Researcher: The target is a CCDC81 HU domain-containing protein from Neognathae: MQKYLLYNAVEPDELPILKELSTIEICKVWSGMSRHIYRQLLKKKAVEIGVGSFAVIPSHANVAEGKVLPVERPMFIMSKTLKMFYNLESDETKIPDEMPVVQPDFEEIAANTHFRQEIVEQCVQETLLYFAEALRDNKEVEFTFRSIGILAVRTKVVSMTFFDSCLLEMDTTGNMLEALLEDPSMMTIVAFPGQNNFSRVSQDQVVMLPR

The starting design is a 76-residue minibinder: SPRLDLASFERVFMAFLILSGNFRDEDLIEAFVDLVAESEEFDPIVDRLERLANDLDSDDYRDLVRRIRERRRERQ

This is the structural model for those sequences.
């Protein structure tokens, strides 16, 4: 575990790995991180990343009058502590008690991205601290998880939307395609690449992650 | 000799949460306990954690506060 960030947290403005790595390198690390998360979700494991957890949760879709289809959908559940610290509003869904919860496997991610494990770990941890600092500074944040979806915080409201390919693949019921076509409310969970919905126009008030 | 203020507390605590994976790394919990227990200057952190434990009704936060206070007493 990288304890240097705990001791550096009492000294402002020091995220050394984010200063050294290029945007391309940071994005490669986070693509590996996102692929790792994606694989764990397919195995029905929740992934705790520090600011919150990804999980595939049983849900329902309304496809005809009175007809309800079961679906399984990915979700992001933000940390209760982080929500309380920054007065954020979000969905109150809970992860089922029986669902296994894992931490990211930085050794595996490093092997798949061809970075040293220490660099992968530091990059991920510093990015998440930067995310938390952006929320502290009351900035709007968009955090893209490649192949998964988009986490956004706008006007204190947390939203997580997912790419249609992720929604379809995570659903083992086979009902997700019908749910997306038939239930208009299901479109609220679908991410549309390239669409920016920030309420603020100033570039210094908006943060795009992983970079 | 960093100085602890509200922003420093939030940063230290967020680093702890992120690095520990939300109380899942015992070695990091011990490092945080040692850090906060080292000086009375960090008493505002302990007070804030106790309020969090009550607000969230969280055994994790209550245990954290208990461990910090026990470590402080071991130092006298």

Where do they meet?

Modeller: The binder's first helix lies across a largely hydrophobic target surface that includes L5, L6, V51, T81, L82, F85, L128 and L129. Its second helix reaches target K3, L6 and Y7, while the third and fourth cover target T81, M84 and F85. Structures and binding changes alike reflect a computed assessment of each interface, not measurements.

Researcher: What does F13D+R48W+Y61F do to the binder?

Modeller: F13 rests against target T81 and F85, Y61 hydrogen-bonds to T81, and R48 has no lasting contact. Predicted affinity decreases sharply, with no reliable pose. Putting a carboxylate against an aromatic ring is a plausible cause, as is losing the tyrosine hydroxyl.

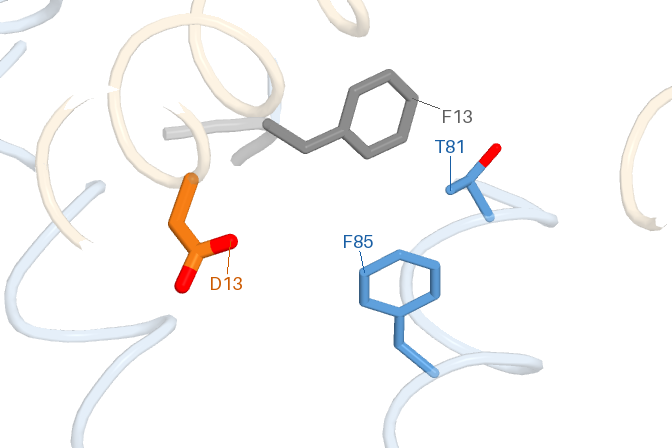
F13D overlaid on the earlier pose near target T81 and F85, with the old side chain gray, the new one orange and target residues blue. Each close-up shows one of several predicted models, with close polar atoms joined by dashes; the discussion ignores those that don't recur across predictions.

Researcher: What about I18T+D25L?

Modeller: I18 nestles among target V51, L128 and L129, while loop residue D25 has no steady partner. This mutant is predicted to be very harmful and cannot be confidently placed. Threonine is probably too small and polar for that hydrophobic cluster.

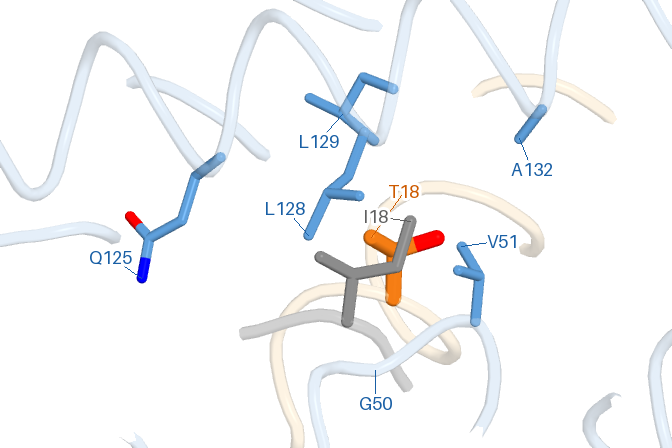
I18T among target V51, L128 and L129.

Researcher: And N22S+R24S, in the loop?

Modeller: N22 touches target E48, and R24 meets target Q103 and hydrogen-bonds to the V101 backbone. Predicted binding is essentially unchanged, so the starting design stays. S22 only grazes E48 and Q103, and S24 loses contact. The original loop contacts seem dispensable, though new packing elsewhere, including binder A15 against target L5, may compensate.

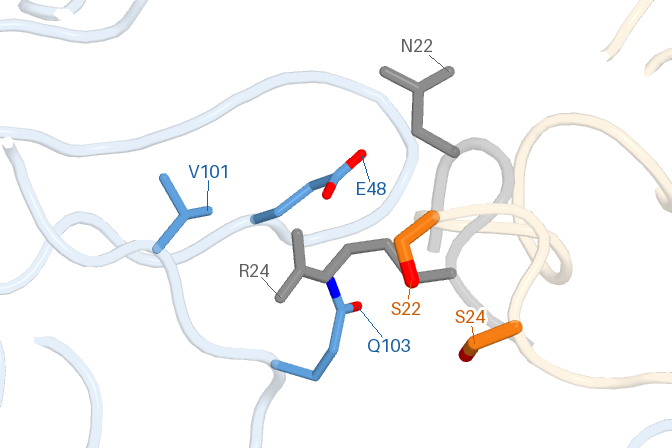
N22S+R24S near target E48, V101 and Q103.

Researcher: How does F16W+F32Y fare?

Modeller: F16 skims target L6, and F32 packs against it. Predicted affinity increases greatly, making this the best design so far. Both new rings touch L6 only lightly. Elsewhere, binder R11 trades its salt bridge with target E133 for a hydrogen bond to the target's A9 backbone, and binder L56 reaches target T81. The rings' own contacts don't explain the gain, and neither edit can take sole credit.

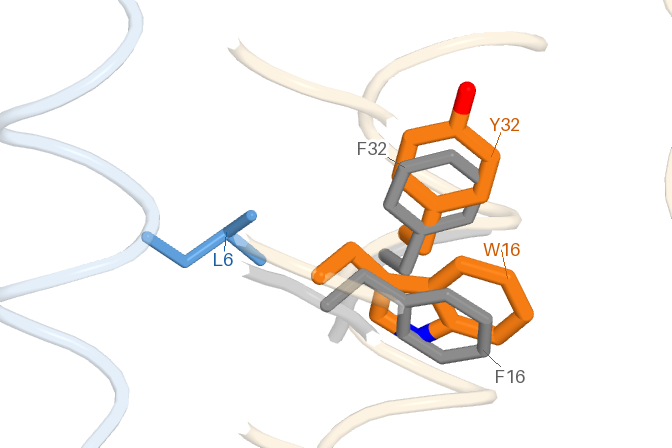
F16W+F32Y beside target L6.

Researcher: Carrying those forward, what does E10D+D27E do?

Modeller: E10 lies against target F85, and D27 brushes target K3. Predicted binding is greatly reduced, leaving no dependable pose. Both charges are preserved, so length may matter: aspartate has one fewer methylene to lay against F85.

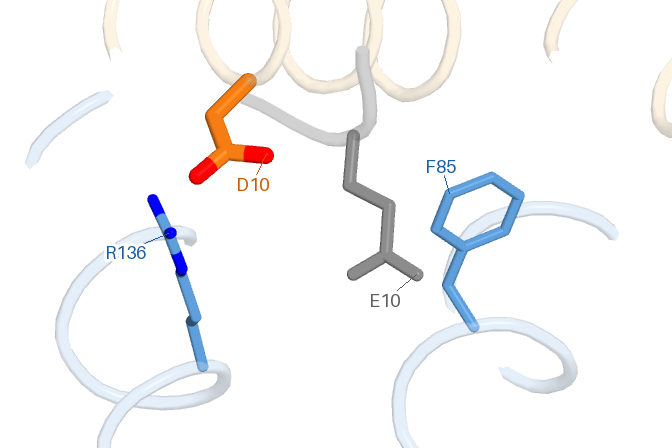
E10D overlaid on the earlier pose near target F85 and R136.

Researcher: What happens with L52V+L56M+Y61M?

Modeller: L52 grazes target T81 and M84, L56 covers both plus K80, and Y61 hydrogen-bonds to T81. The edits are predicted to diminish binding severely, and placement becomes uncertain. Losing that hydrogen bond, or reshaping the packing between the binder's helices, could be responsible.

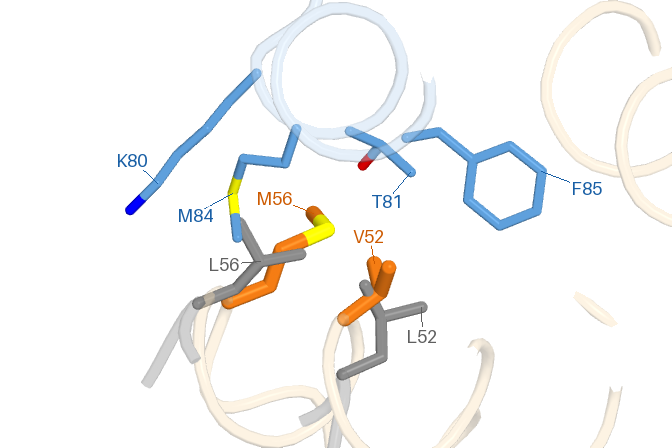
L52V+L56M near target K80, T81, M84 and F85.

Researcher: And A7P+L19N+S20A?

Modeller: Only L19 has steady contacts, with target L5, L6 and Q125. Predicted affinity decreases steeply, without a credible pose. Asparagine probably suits those leucines poorly, and proline may also disturb the first helix.

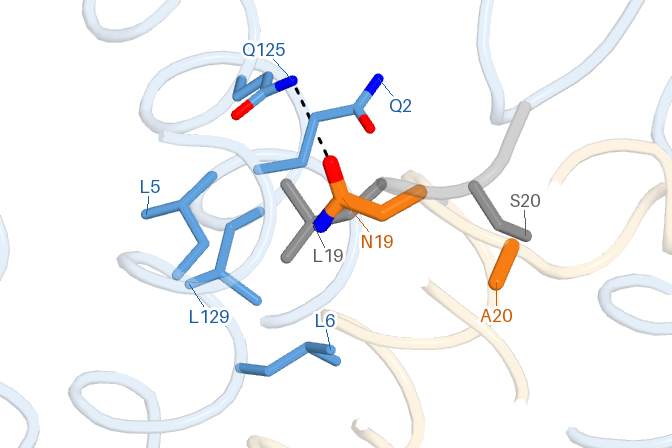
L19N+S20A near target L5, L6 and Q125.

Researcher: What about F9L+N22H?

Modeller: F9 now only brushes target F85, as N22 does target E48. The pair is predicted to be very harmful, with no trustworthy pose. Such faint contacts don't explain so large a loss.

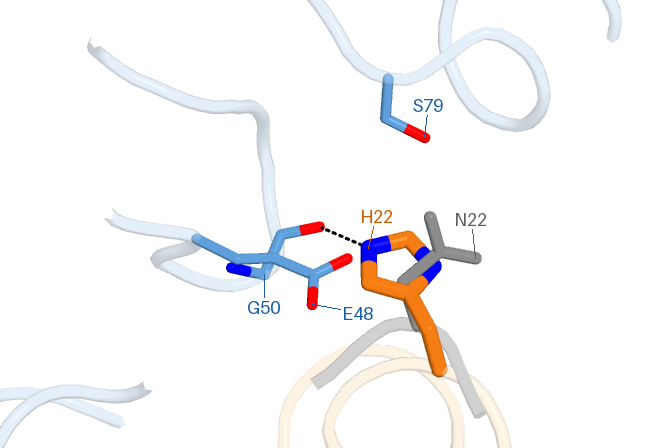
N22H near target E48, G50 and S79.

Researcher: How about R3Q+I18M+L19W?

Modeller: R3 skims target V10. I18 fits against target G50, V51, L128 and L129, and L19 against target L5, L6 and Q125. Predicted binding is much reduced, and the pose is unresolved. Methionine and tryptophan are both hydrophobic, so this surface may also select for shape.

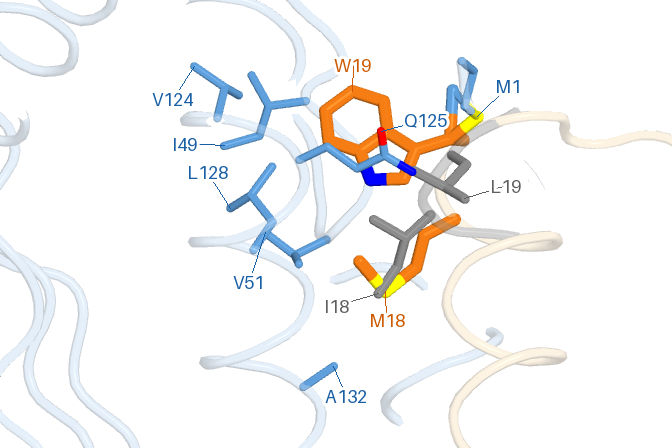
I18M+L19W near target V51, Q125 and L128.

Researcher: What follows from V12I+F13Q+G21K?

Modeller: V12 contacts target A9 and V10, F13 contacts target T81 and F85, and G21 grazes target E48, G50 and Q103. Predicted affinity decreases heavily, with no convincing placement. Glutamine gives up aromatic packing and lysine may crowd the loop, though neither effect is isolated.

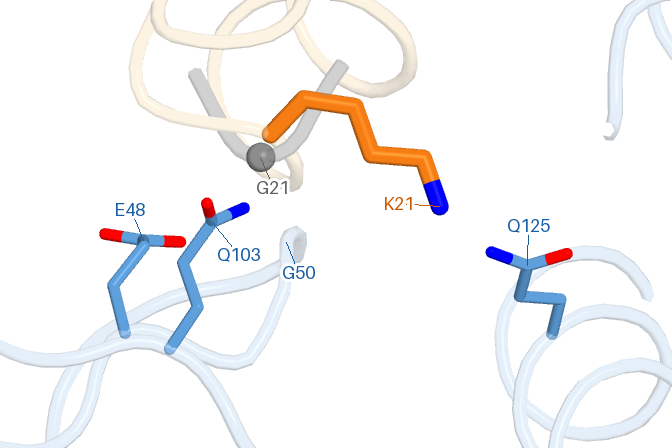
G21K overlaid on the earlier pose near target E48, G50 and Q103.

Researcher: And A15L+I18K+Y32N?

Modeller: A15 lightly touches target A9 and L129, I18 occupies its hydrophobic cluster, and Y32 brushes target L6. This mutant is predicted to diminish binding drastically and has no reliable pose. Burying lysine's charge is a likely cost, perhaps compounded by losing the ring at 32.

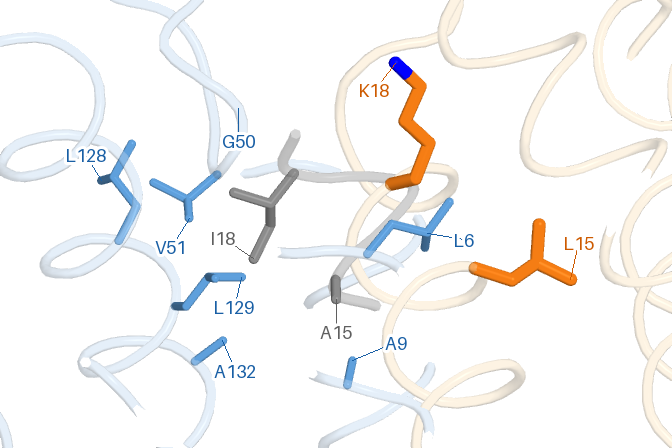
A15L+I18K overlaid on the earlier pose near target A9, V51, L128 and L129.

Researcher: What does L19F+R24G+Y32F do?

Modeller: L19 meets target L5, L6 and Q125, R24 lies along target E48, V101 and Q103, and Y32 skims L6. Predicted binding is far weaker, with placement uncertain. Phenylalanine may fit leucine's space badly, but a looser loop or the reversion at 32 could contribute.

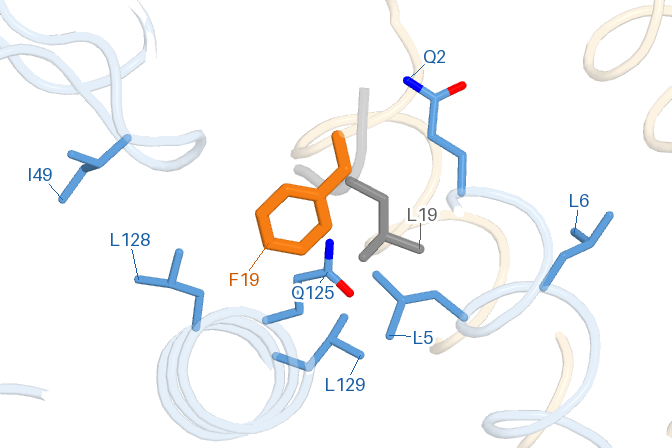
L19F near target L5, L6, Q125 and L129.

Researcher: How does M14I+L17V+R24K fare?

Modeller: M14 touches target L82, F85 and Y86, L17 touches target T81, and R24 has the contacts just described. The edits are predicted to boost binding, giving a new best design so far. I14 keeps F85 and Y86, V17 keeps T81, and K24 keeps only Q103. Compact, branched side chains may fit better here, but the contacts alone don't explain the gain.

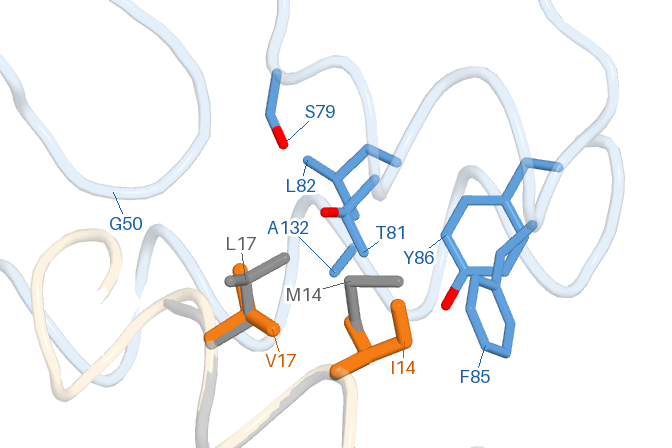
M14I+L17V near target T81, L82, F85 and Y86.

Researcher: On that background, what about E10D+E40P?

Modeller: E10 rests on target F85, while loop residue E40 has no steady contact. Predicted affinity decreases greatly. The binder shifts, and D10 meets target R136 instead. Binder V17 gains target L82, but I14 loses F85, W16 loses L6, and R11 loses its backbone hydrogen bond. Both mutants containing E10D fare badly, which suggests aspartate is too short here.

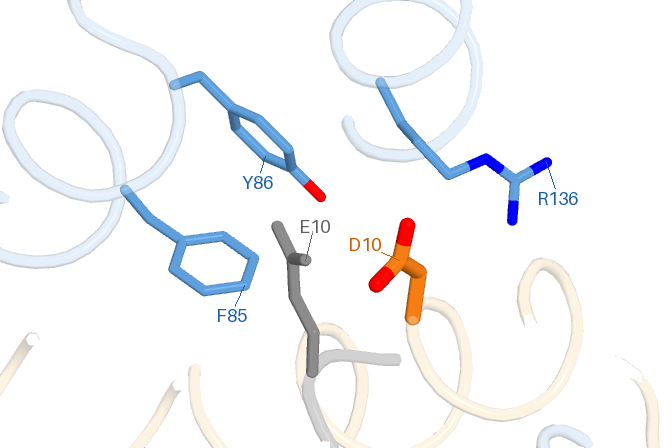
E10D near target F85, Y86 and R136.

Researcher: And E10I+L28Q?

Modeller: E10 contacts target F85, and L28 contacts target K3. The pair is predicted to be very harmful, leaving no dependable pose. Branched isoleucine may lack glutamate's reach, or glutamine may weaken the second helix's packing.

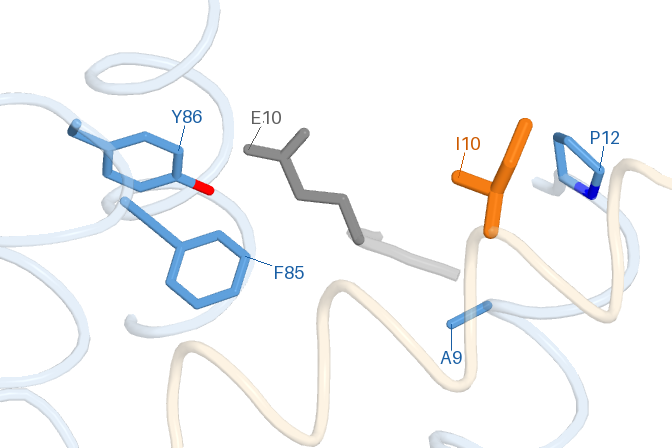
E10I overlaid on the earlier pose near target F85 and Y86.

Researcher: What about S8N+E40P?

Modeller: S8 grazes target V10, and E40 has no steady partner. Predicted binding is improved, and both edits are kept. N8 hydrogen-bonds to the target's V10 backbone, plausibly because its amide reaches farther than serine's hydroxyl. P40 makes no lasting contact but might stiffen its loop. Its presence here also points to E10D as the likelier problem in E10D+E40P.

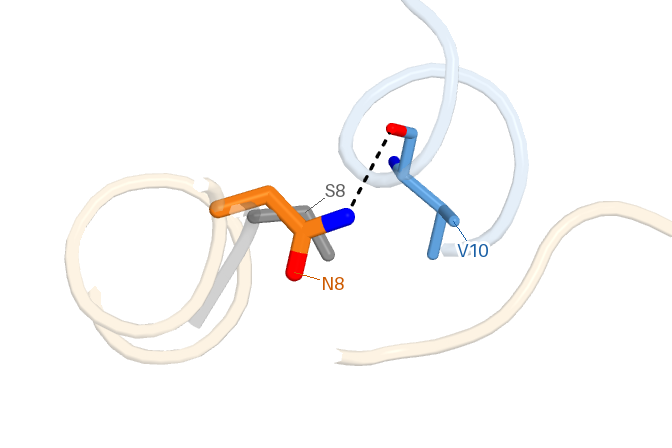
S8N beside target V10.

Researcher: Which design is best overall?

Modeller: The one carrying S8N+M14I+F16W+L17V+R24K+F32Y+E40P, with a confidently modelled interface and far better predicted binding than the start: SPRLDLANFERVFIAWVILSGNFKDEDLIEAYVDLVAESPEFDPIVDRLERLANDLDSDDYRDLVRRIRERRRERQ

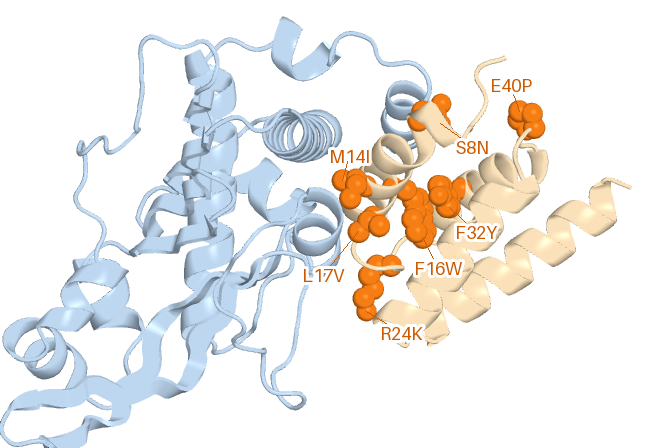
The final complex, with the target pale blue, the binder pale orange and side chains that differ from the start as orange spheres.

Researcher: So what does this target want from a binder?

Modeller: The predictions favor a helix with a closely fitted hydrophobic face. Binder F13, I14 and V17 cover the target patch around T81 and F85, I18 sits by target V51 and L129, and L19 meets target L5, L6 and Q125. At the edge, they favor glutamate's length at binder position 10, and hydrogen-bond donors at 8 and 11 for the target backbone at V10 and A9. Around that helix, they favor the binder's W16 and Y32 together, with leucines retained at 28, 52 and 56, while loop positions 22 and 24 tolerate some polar replacements.

They disfavor mutants that put polar or charged residues at binder positions 13, 18 or 19, aromatic bulk at 19, or aspartate or isoleucine at 10. Because every mutant combines edits, each single-position preference remains an inference.